Nanobody substitutions against a Cytomitobacter YqgE/AlgH family protein

The surface this nanobody covers on the Cytomitobacter YqgE/AlgH family protein comprises a largely hydrophobic stretch of strand, a charged helix and neighbouring loops. All structures and binding effects here are computed, with no experimental measurement behind them.

Target sequence: MIWYSSSVYSFPNFKNHKSQKGSFLAASPFITNKTLQNAVIVILECNESIVSAVKINQTKLKQEEYCSYPMYDGGLSDHKKILLLHSGDKKLANTNQLTEDIFVTDMDETTQFYPKKYYAVPGCMSWMYEDFMKEVKNSEWIPVMGSSKLVFDTPIIKRWHEAYRSCGIRPELIQREYAIN

Starting nanobody: QVQLVESGGGSVQAGGSLRLSCAASGNIDRLKTMGWFRQGPGKEREGVASIIRRYGVTYYTDSVKGRFTISQDNAKNTIYLQMNSLKPEDTAMYFCAGMSVSLIFVTDVDAFDYWGRGTQVTVSS

Co-folded model of the target and the binder:
């Protein structure tokens, strides 16, 4: 038996969407890739060639010996690069601002740096710019509103739903019409 | 449904070369990134190389960089792994894999949705 109904929500038109550093996006409920299901990402870099982002809702279970920070897997590549996501009460010379209240700092083994809120993020996700923009246009990634609360205070398992709720969407109410294949 | 079929494995002396092929069939629009993985005796499966099919952008793990080359023929829906200067440490079952997202620089096993059955490569000293 095949169930379908028309969606009571429509996603916003993203034809002219321009992602930038600090933009938050959530995986569409219809993404089936096992690693990207329910992912929430924040853009680290967006230029004409490459978009880079980190996931904020995946727990890494293994602790690296040389890093005492809580570690959360940021993505599927470049795990040698470790970023600290953190609050702005403390900063270093190499700290970059993502949003008004969310910051990122490149870490090495000699850094002792403990802002009020923080965690380490090894790895990242990268796309060719045009592919990322096509994914956004195809509603595979949905722009959402991020916040310090989402990144630091919201339980990881809840972040995907809370990201959608930030833009007034209840993703559990979204259904797809199934065509006869 | 995506089907991936590897070929080209075999035995070779150290210092030799082999070329692996992976032919894709079925819903190939789902194969936006493809790659090669390997699993040696008693070891976990590890990434070797990957390629973004649309742009031909490639990525290699450090242990094979400069010796192995991933390439593609999109008209035949096939990727290749040219393996040169082979070492006994390269002995493994080699797997073709694909994923439905366009991520670059990926050799993480967990990123890939579709897998072939593998082809054996044995390098004798």

Numbering is sequential along each chain, not by an antibody scheme. At the start, the binder's CDR3 lies along target Met125 to Met128 and reaches target loop residues Asn33, Leu36 and Leu76, while CDR2 meets the helix around target Asp131. Each candidate is compared with the working design, the best so far. Substitutions are always in the binder.

1. V101T/A111L, both in CDR3, is predicted to strengthen binding and becomes the working design. Thr101 packs against target Leu36, as valine did. Leu111 keeps alanine's backbone hydrogen bond to target Asn33 and its contact with Leu76, and also reaches Thr35 and Leu36. Binder Leu103 gains contact with Leu36, while Val106 loosens from Leu76. Fuller hydrophobic packing plausibly helps, though neither substitution is tested alone.

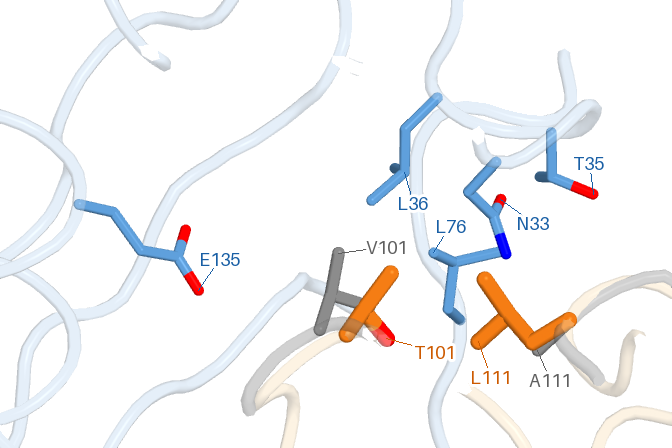
V101T/A111L near target Asn33, Thr35, Leu36 and Leu76, with old side chains gray, new ones orange and target residues blue. In every panel, a dashed line is a polar contact in that particular model; the text counts only contacts that most of the models share.

2. Y55D/L103R/F105W ranks far worse, and no reliable pose emerges. Binder Tyr55 in CDR2 had packed on target Met128 and hydrogen-bonded to Asp131, where an aspartate would face a like charge. Arg103 brings charge to a position that lay on nonpolar target Leu36, Met125 and Trp127. Binder Phe105 had only grazed the target.

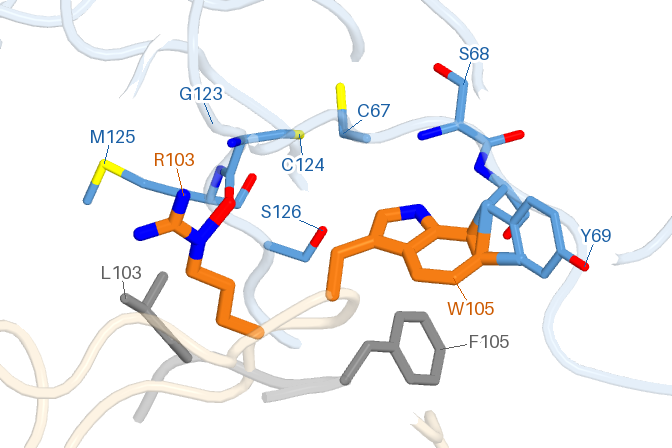
L103R/F105W with target Cys124, Met125 and Ser126.

3. I104N/D108I underperforms badly in silico, leaving the pose uncertain. Binder Ile104 had formed a backbone-to-backbone hydrogen bond with target Ser126 and packed against Trp127 and Met128, which polar asparagine probably covers poorly. Removing binder Asp108 from beside target Asp73 should ease repulsion, but does not rescue the pair.

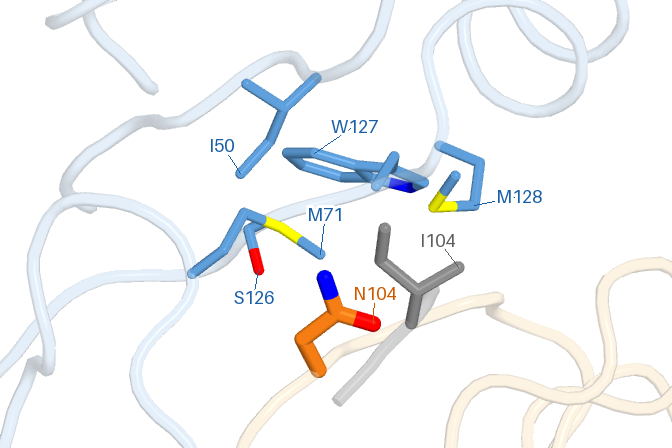
I104N with target Ile50, Ser126, Trp127 and Met128.

4. Y59W/T101I is predicted to weaken binding sharply. In CDR2, Tyr59 had brushed target Asp78, and tryptophan finds no stable partner. Ile101 still packs on target Leu36, though binder Leu103 loses that contact. These small changes do not explain so large a drop.

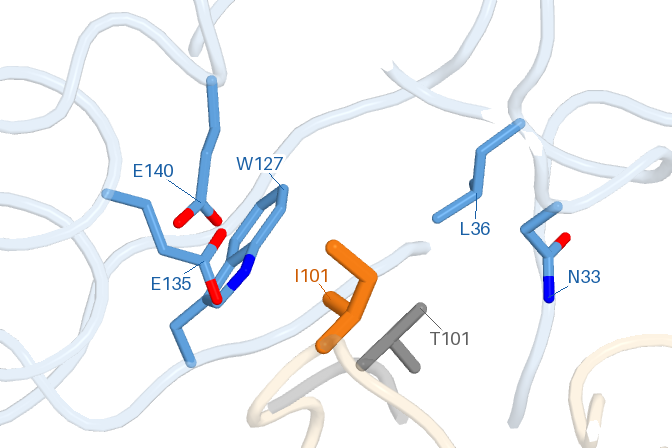
T101I near target Asn33, Leu36 and Trp127.

5. For R54W/S102A, the predicted effect is negative. Trp54 in CDR2 has no lasting contact, giving up arginine's salt bridge to target Asp131 along with its unfavorable proximity to Lys134. Ala102 stays against Asp131 and hydrogen-bonds to target Glu135 through its backbone. Binder Lys32 gains salt bridges to Glu135 and Glu140, apparently without making up the loss.

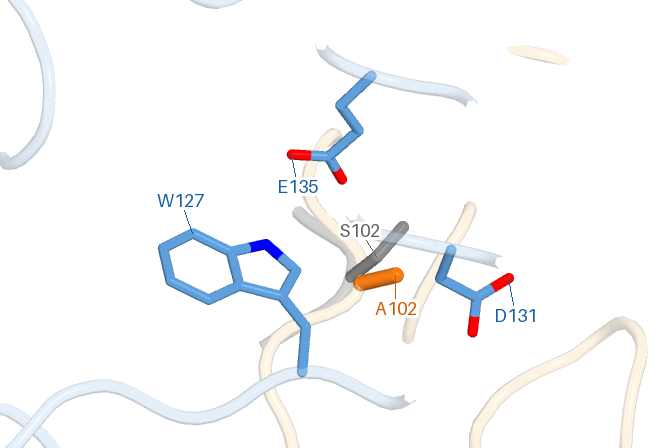
S102A beside target Trp127, Asp131 and Glu135.

6. I104R/F105V ranks much worse and cannot be placed confidently on the target. Arginine puts a charge where isoleucine covered target Trp127 and Met128. That seems a likelier problem than shrinking binder Phe105, which only skimmed target Leu76 and Ser77.

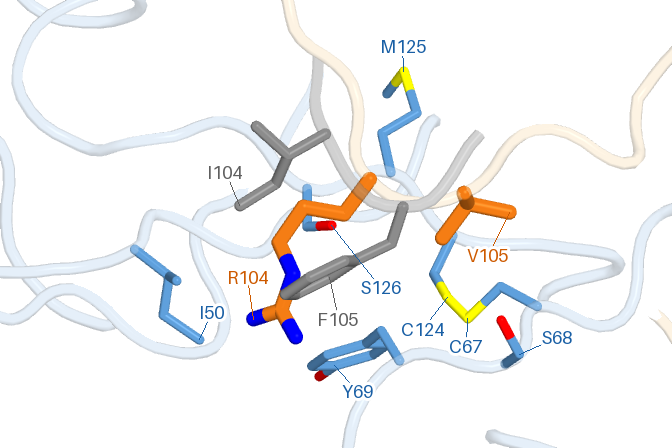
I104R/F105V with target Ile50, Met125 and Ser126.

7. T33V/F105Y/V106T outperforms the working design in silico and replaces it. Binder residue 33, in CDR1, has no steady contact before or after, and Tyr105 remains peripheral, near target Ser77, Asp78 and Ser126. Thr106 hydrogen-bonds to the backbone of target Leu76, which valine merely brushed. Adding a hydroxyl at similar size may be what helps, even though binder Ser102 loses its hydrogen bond to Glu135.

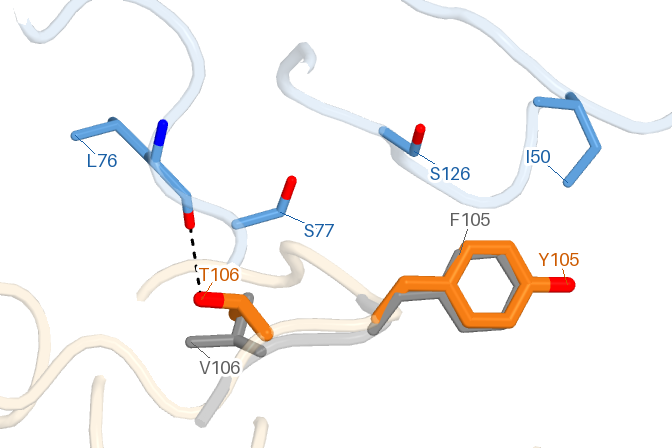
F105Y/V106T near target Leu76, Ser77 and Ser126.

8. L103H/F112N/D113G has a strongly negative predicted effect, with no dependable pose. Histidine is more polar than the leucine that lay on target Met125 and Trp127. Glycine removes the side chain of binder Asp113, which hydrogen-bonded to and packed on target Asn33, and binder Phe112 had lightly touched that same residue. Any of these could contribute.

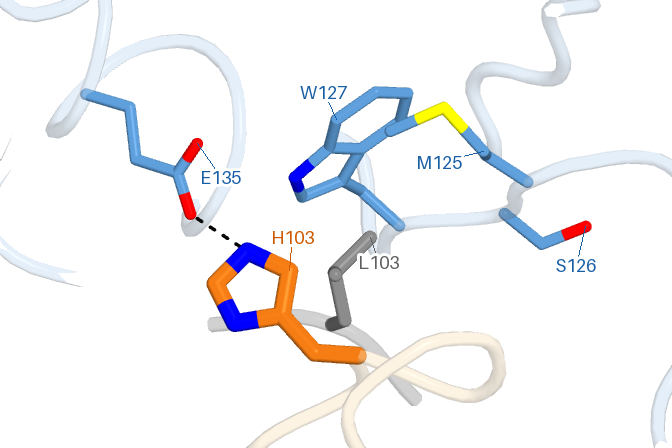
L103H with target Met125, Ser126 and Trp127.

9. With Y59N/T107G, the design ranks far worse and the pose shifts. Asn59 loses tyrosine's light contact with target Asp78, while position 107 has no regular partner either way. Binder Thr106 loses its bond to the Leu76 backbone, and Thr101 gains one to Glu135. Glycine may loosen CDR3, or Tyr59 may matter more than its contact suggests.

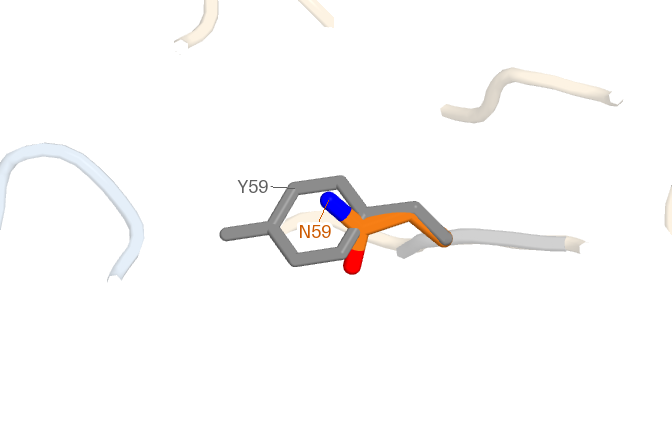
Y59N, with the old binder laid onto the new pose and no target residue close enough to draw.

10. R54Y/L103W is predicted to weaken binding greatly, and its placement is unresolved. Tyrosine cannot reproduce the salt bridge from binder Arg54 to the acidic helix, here at target Glu130. Tryptophan is hydrophobic, but may be too bulky for leucine's place against target Met125 and Trp127.

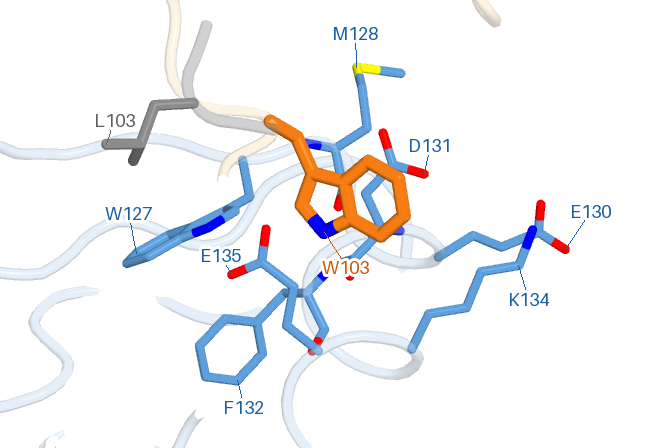
L103W, laid onto the earlier design's pose, near target Trp127, Met128 and Asp131.

11. Y59D/L103Y/L111F underperforms by a wide margin in silico and yields no trustworthy pose. Asp59 would put negative charge near target Asp78. Rigid rings replace the leucines that fitted against target Met125 and Trp127 (position 103) and Thr35, Leu36 and Leu76 (position 111), so both repulsion and poor fit are possible.

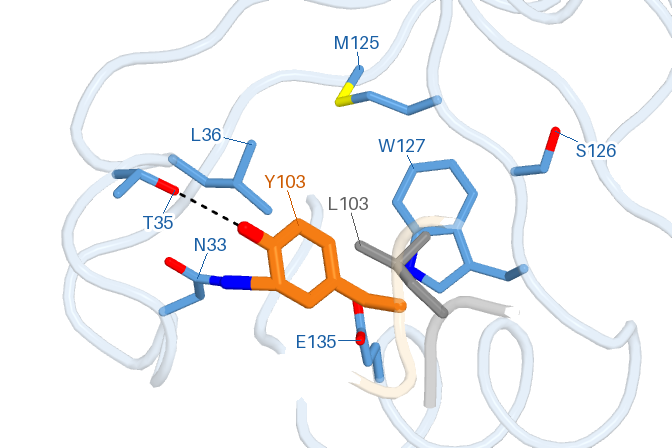
L103Y with target Leu36, Met125 and Trp127.

12. L103F/I104W ranks far worse, without a convincing docked arrangement. Both positions stay hydrophobic, yet the original residues' packing along target Met125 to Met128 cannot be confirmed for the rings. This suggests that the strand selects for shape as well as hydrophobicity.

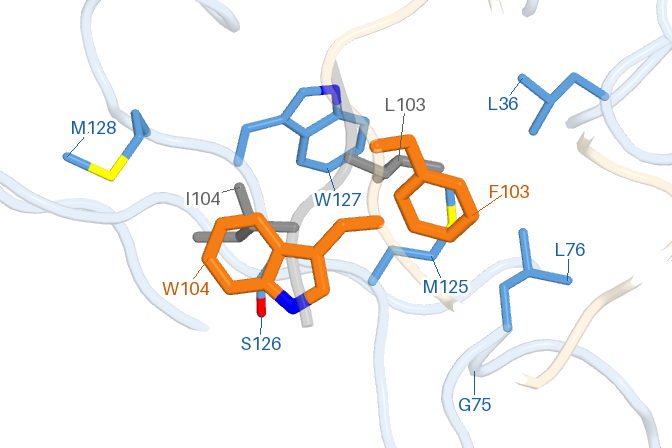
L103F/I104W, laid onto the earlier design's pose, along target Met125 to Met128.

13. The predicted effect of I52N/T107V is positive, and both substitutions are carried forward. In CDR2, Ile52 had barely reached target Asp131, whereas asparagine hydrogen-bonds to it, and binder Val57 now packs on target Met128. An amide suits a carboxylate better than a hydrocarbon does. Val107, like threonine, has no steady contact, though an indirect contribution remains possible.

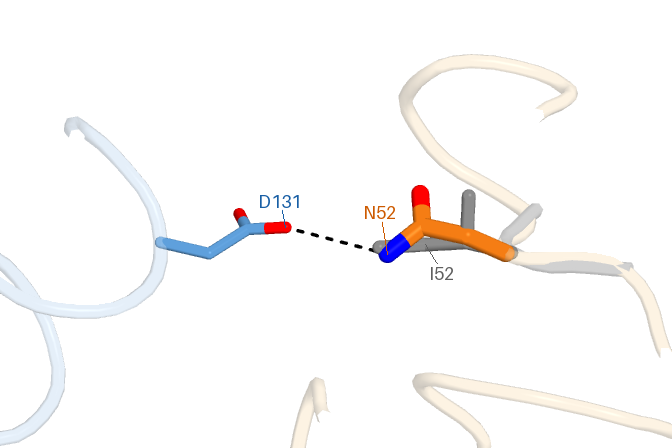
I52N beside target Asp131.

14. I104M/F112T is predicted to weaken binding substantially. Met104 preserves the backbone bond to target Ser126 and the packing on Trp127 and Met128, and also touches Ile50. Position 112 has no consistent contact in either form. Binder Val57 leaves Met128, and the backbone bond of binder Asp110 moves from target Thr35 to Asn33. The contacts do not account for a loss this large.

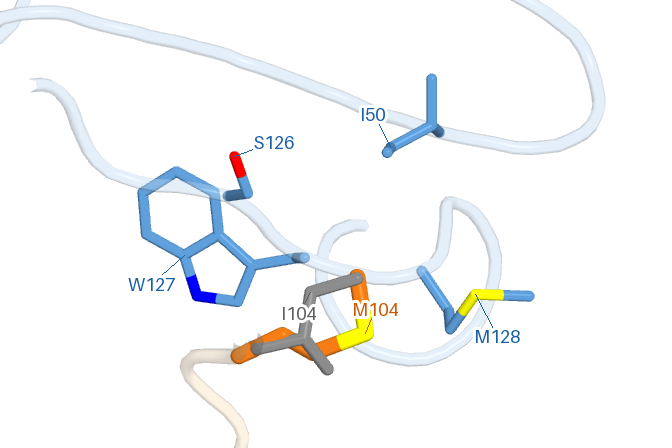
I104M against target Ile50, Ser126, Trp127 and Met128.

15. L103Y/D113Q ranks much worse. Tyr103 keeps leucine's contacts with target Met125 and Trp127 and adds Leu36, but binder Thr101 loses its packing on Leu36. Gln113 only grazes target Asn33, where aspartate made a hydrogen bond. The lost bond, the ring's bulk or both may be responsible.

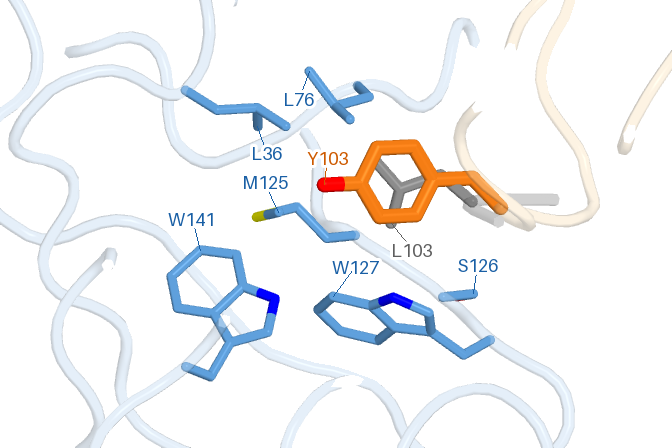
L103Y among target Leu36, Met125 and Trp127.

16. T101W/D108L ranks about the same, so the working design stays. Trp101 extends beyond target Leu36 to Ile31, Glu135, Glu140 and Trp141. Leu108 trades aspartate's proximity to target Asp73 for packing on Leu76. There seems to be room for both, but the added contact brings no net predicted gain.

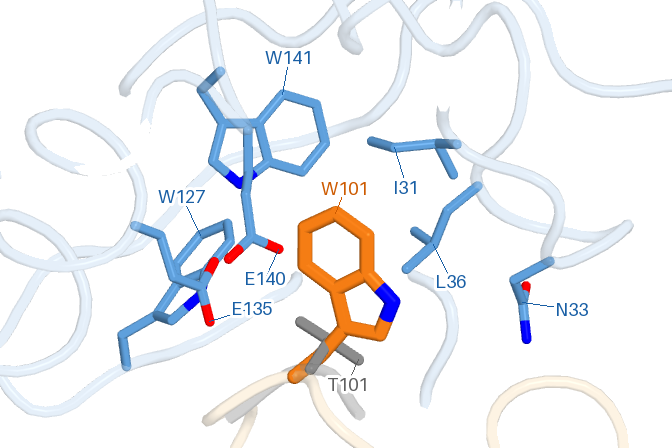
T101W among target Ile31, Leu36, Glu135, Glu140 and Trp141.

17. I104L/Y105H/L111V underperforms in silico. Leu104 retains isoleucine's backbone bond and packing along target Ser126 to Met128, and His105 is as peripheral as tyrosine. The shorter Val111 keeps target Asn33, Thr35 and Leu76 but no longer reaches Leu36, which binder Leu103 now touches. Binder Val57 also loses Met128. Thinner packing is a plausible cause.

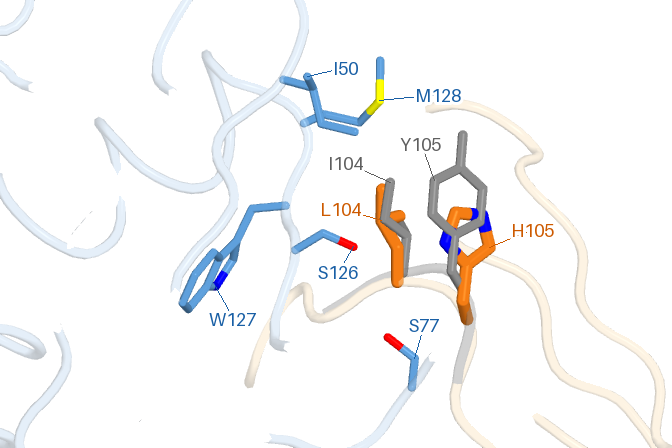
I104L/Y105H near target Ser77, Ser126, Trp127 and Met128.

Candidate 13 is the overall best, carrying T33V/I52N/V101T/F105Y/V106T/T107V/A111L. It ranks far better than the start, and its interface is predicted with confidence.

Final nanobody: QVQLVESGGGSVQAGGSLRLSCAASGNIDRLKVMGWFRQGPGKEREGVASINRRYGVTYYTDSVKGRFTISQDNAKNTIYLQMNSLKPEDTAMYFCAGMSTSLIYTVDVDLFDYWGRGTQVTVSS

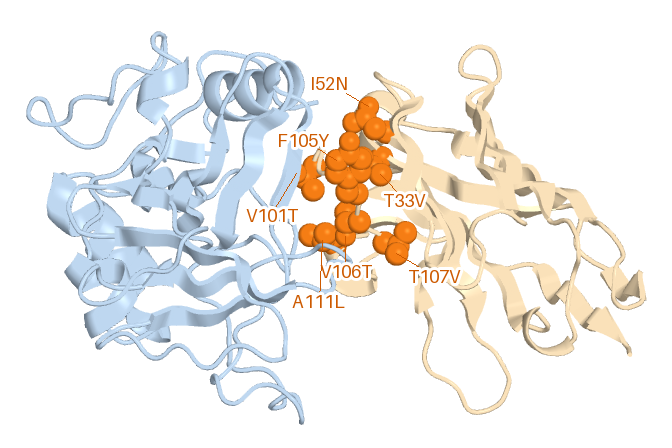
The whole final complex, with the target pale blue, the binder pale orange and side chains that differ from the start as orange spheres.

For this target, the predictions favor branched aliphatic side chains along the strand: binder Leu103 on target Met125 and Trp127, and Ile104 on Trp127 and Met128, with its backbone bonded to Ser126. Every candidate altering either position ranks worse, although always alongside other substitutions.

At the helix, they favor hydrogen-bond donors and positive charge facing target Asp131, supplied by binder Asn52 and Arg54, with Ser102 close by and Tyr55 and Val57 covering Met128. At the loops, they favor binder Leu111 across target Thr35, Leu36 and Leu76, a hydroxyl at 106 for the Leu76 backbone, and Asp113 for Asn33. Binder positions 101 and 108 appear more accommodating.

The changes to avoid, on these predictions, are charged, polar or aromatic residues at binder 103 and 104, and loss of Arg54 or Asp113. Binder Tyr59 and Phe112 are also best kept despite their sparse contacts, since every candidate replacing either ranks far worse.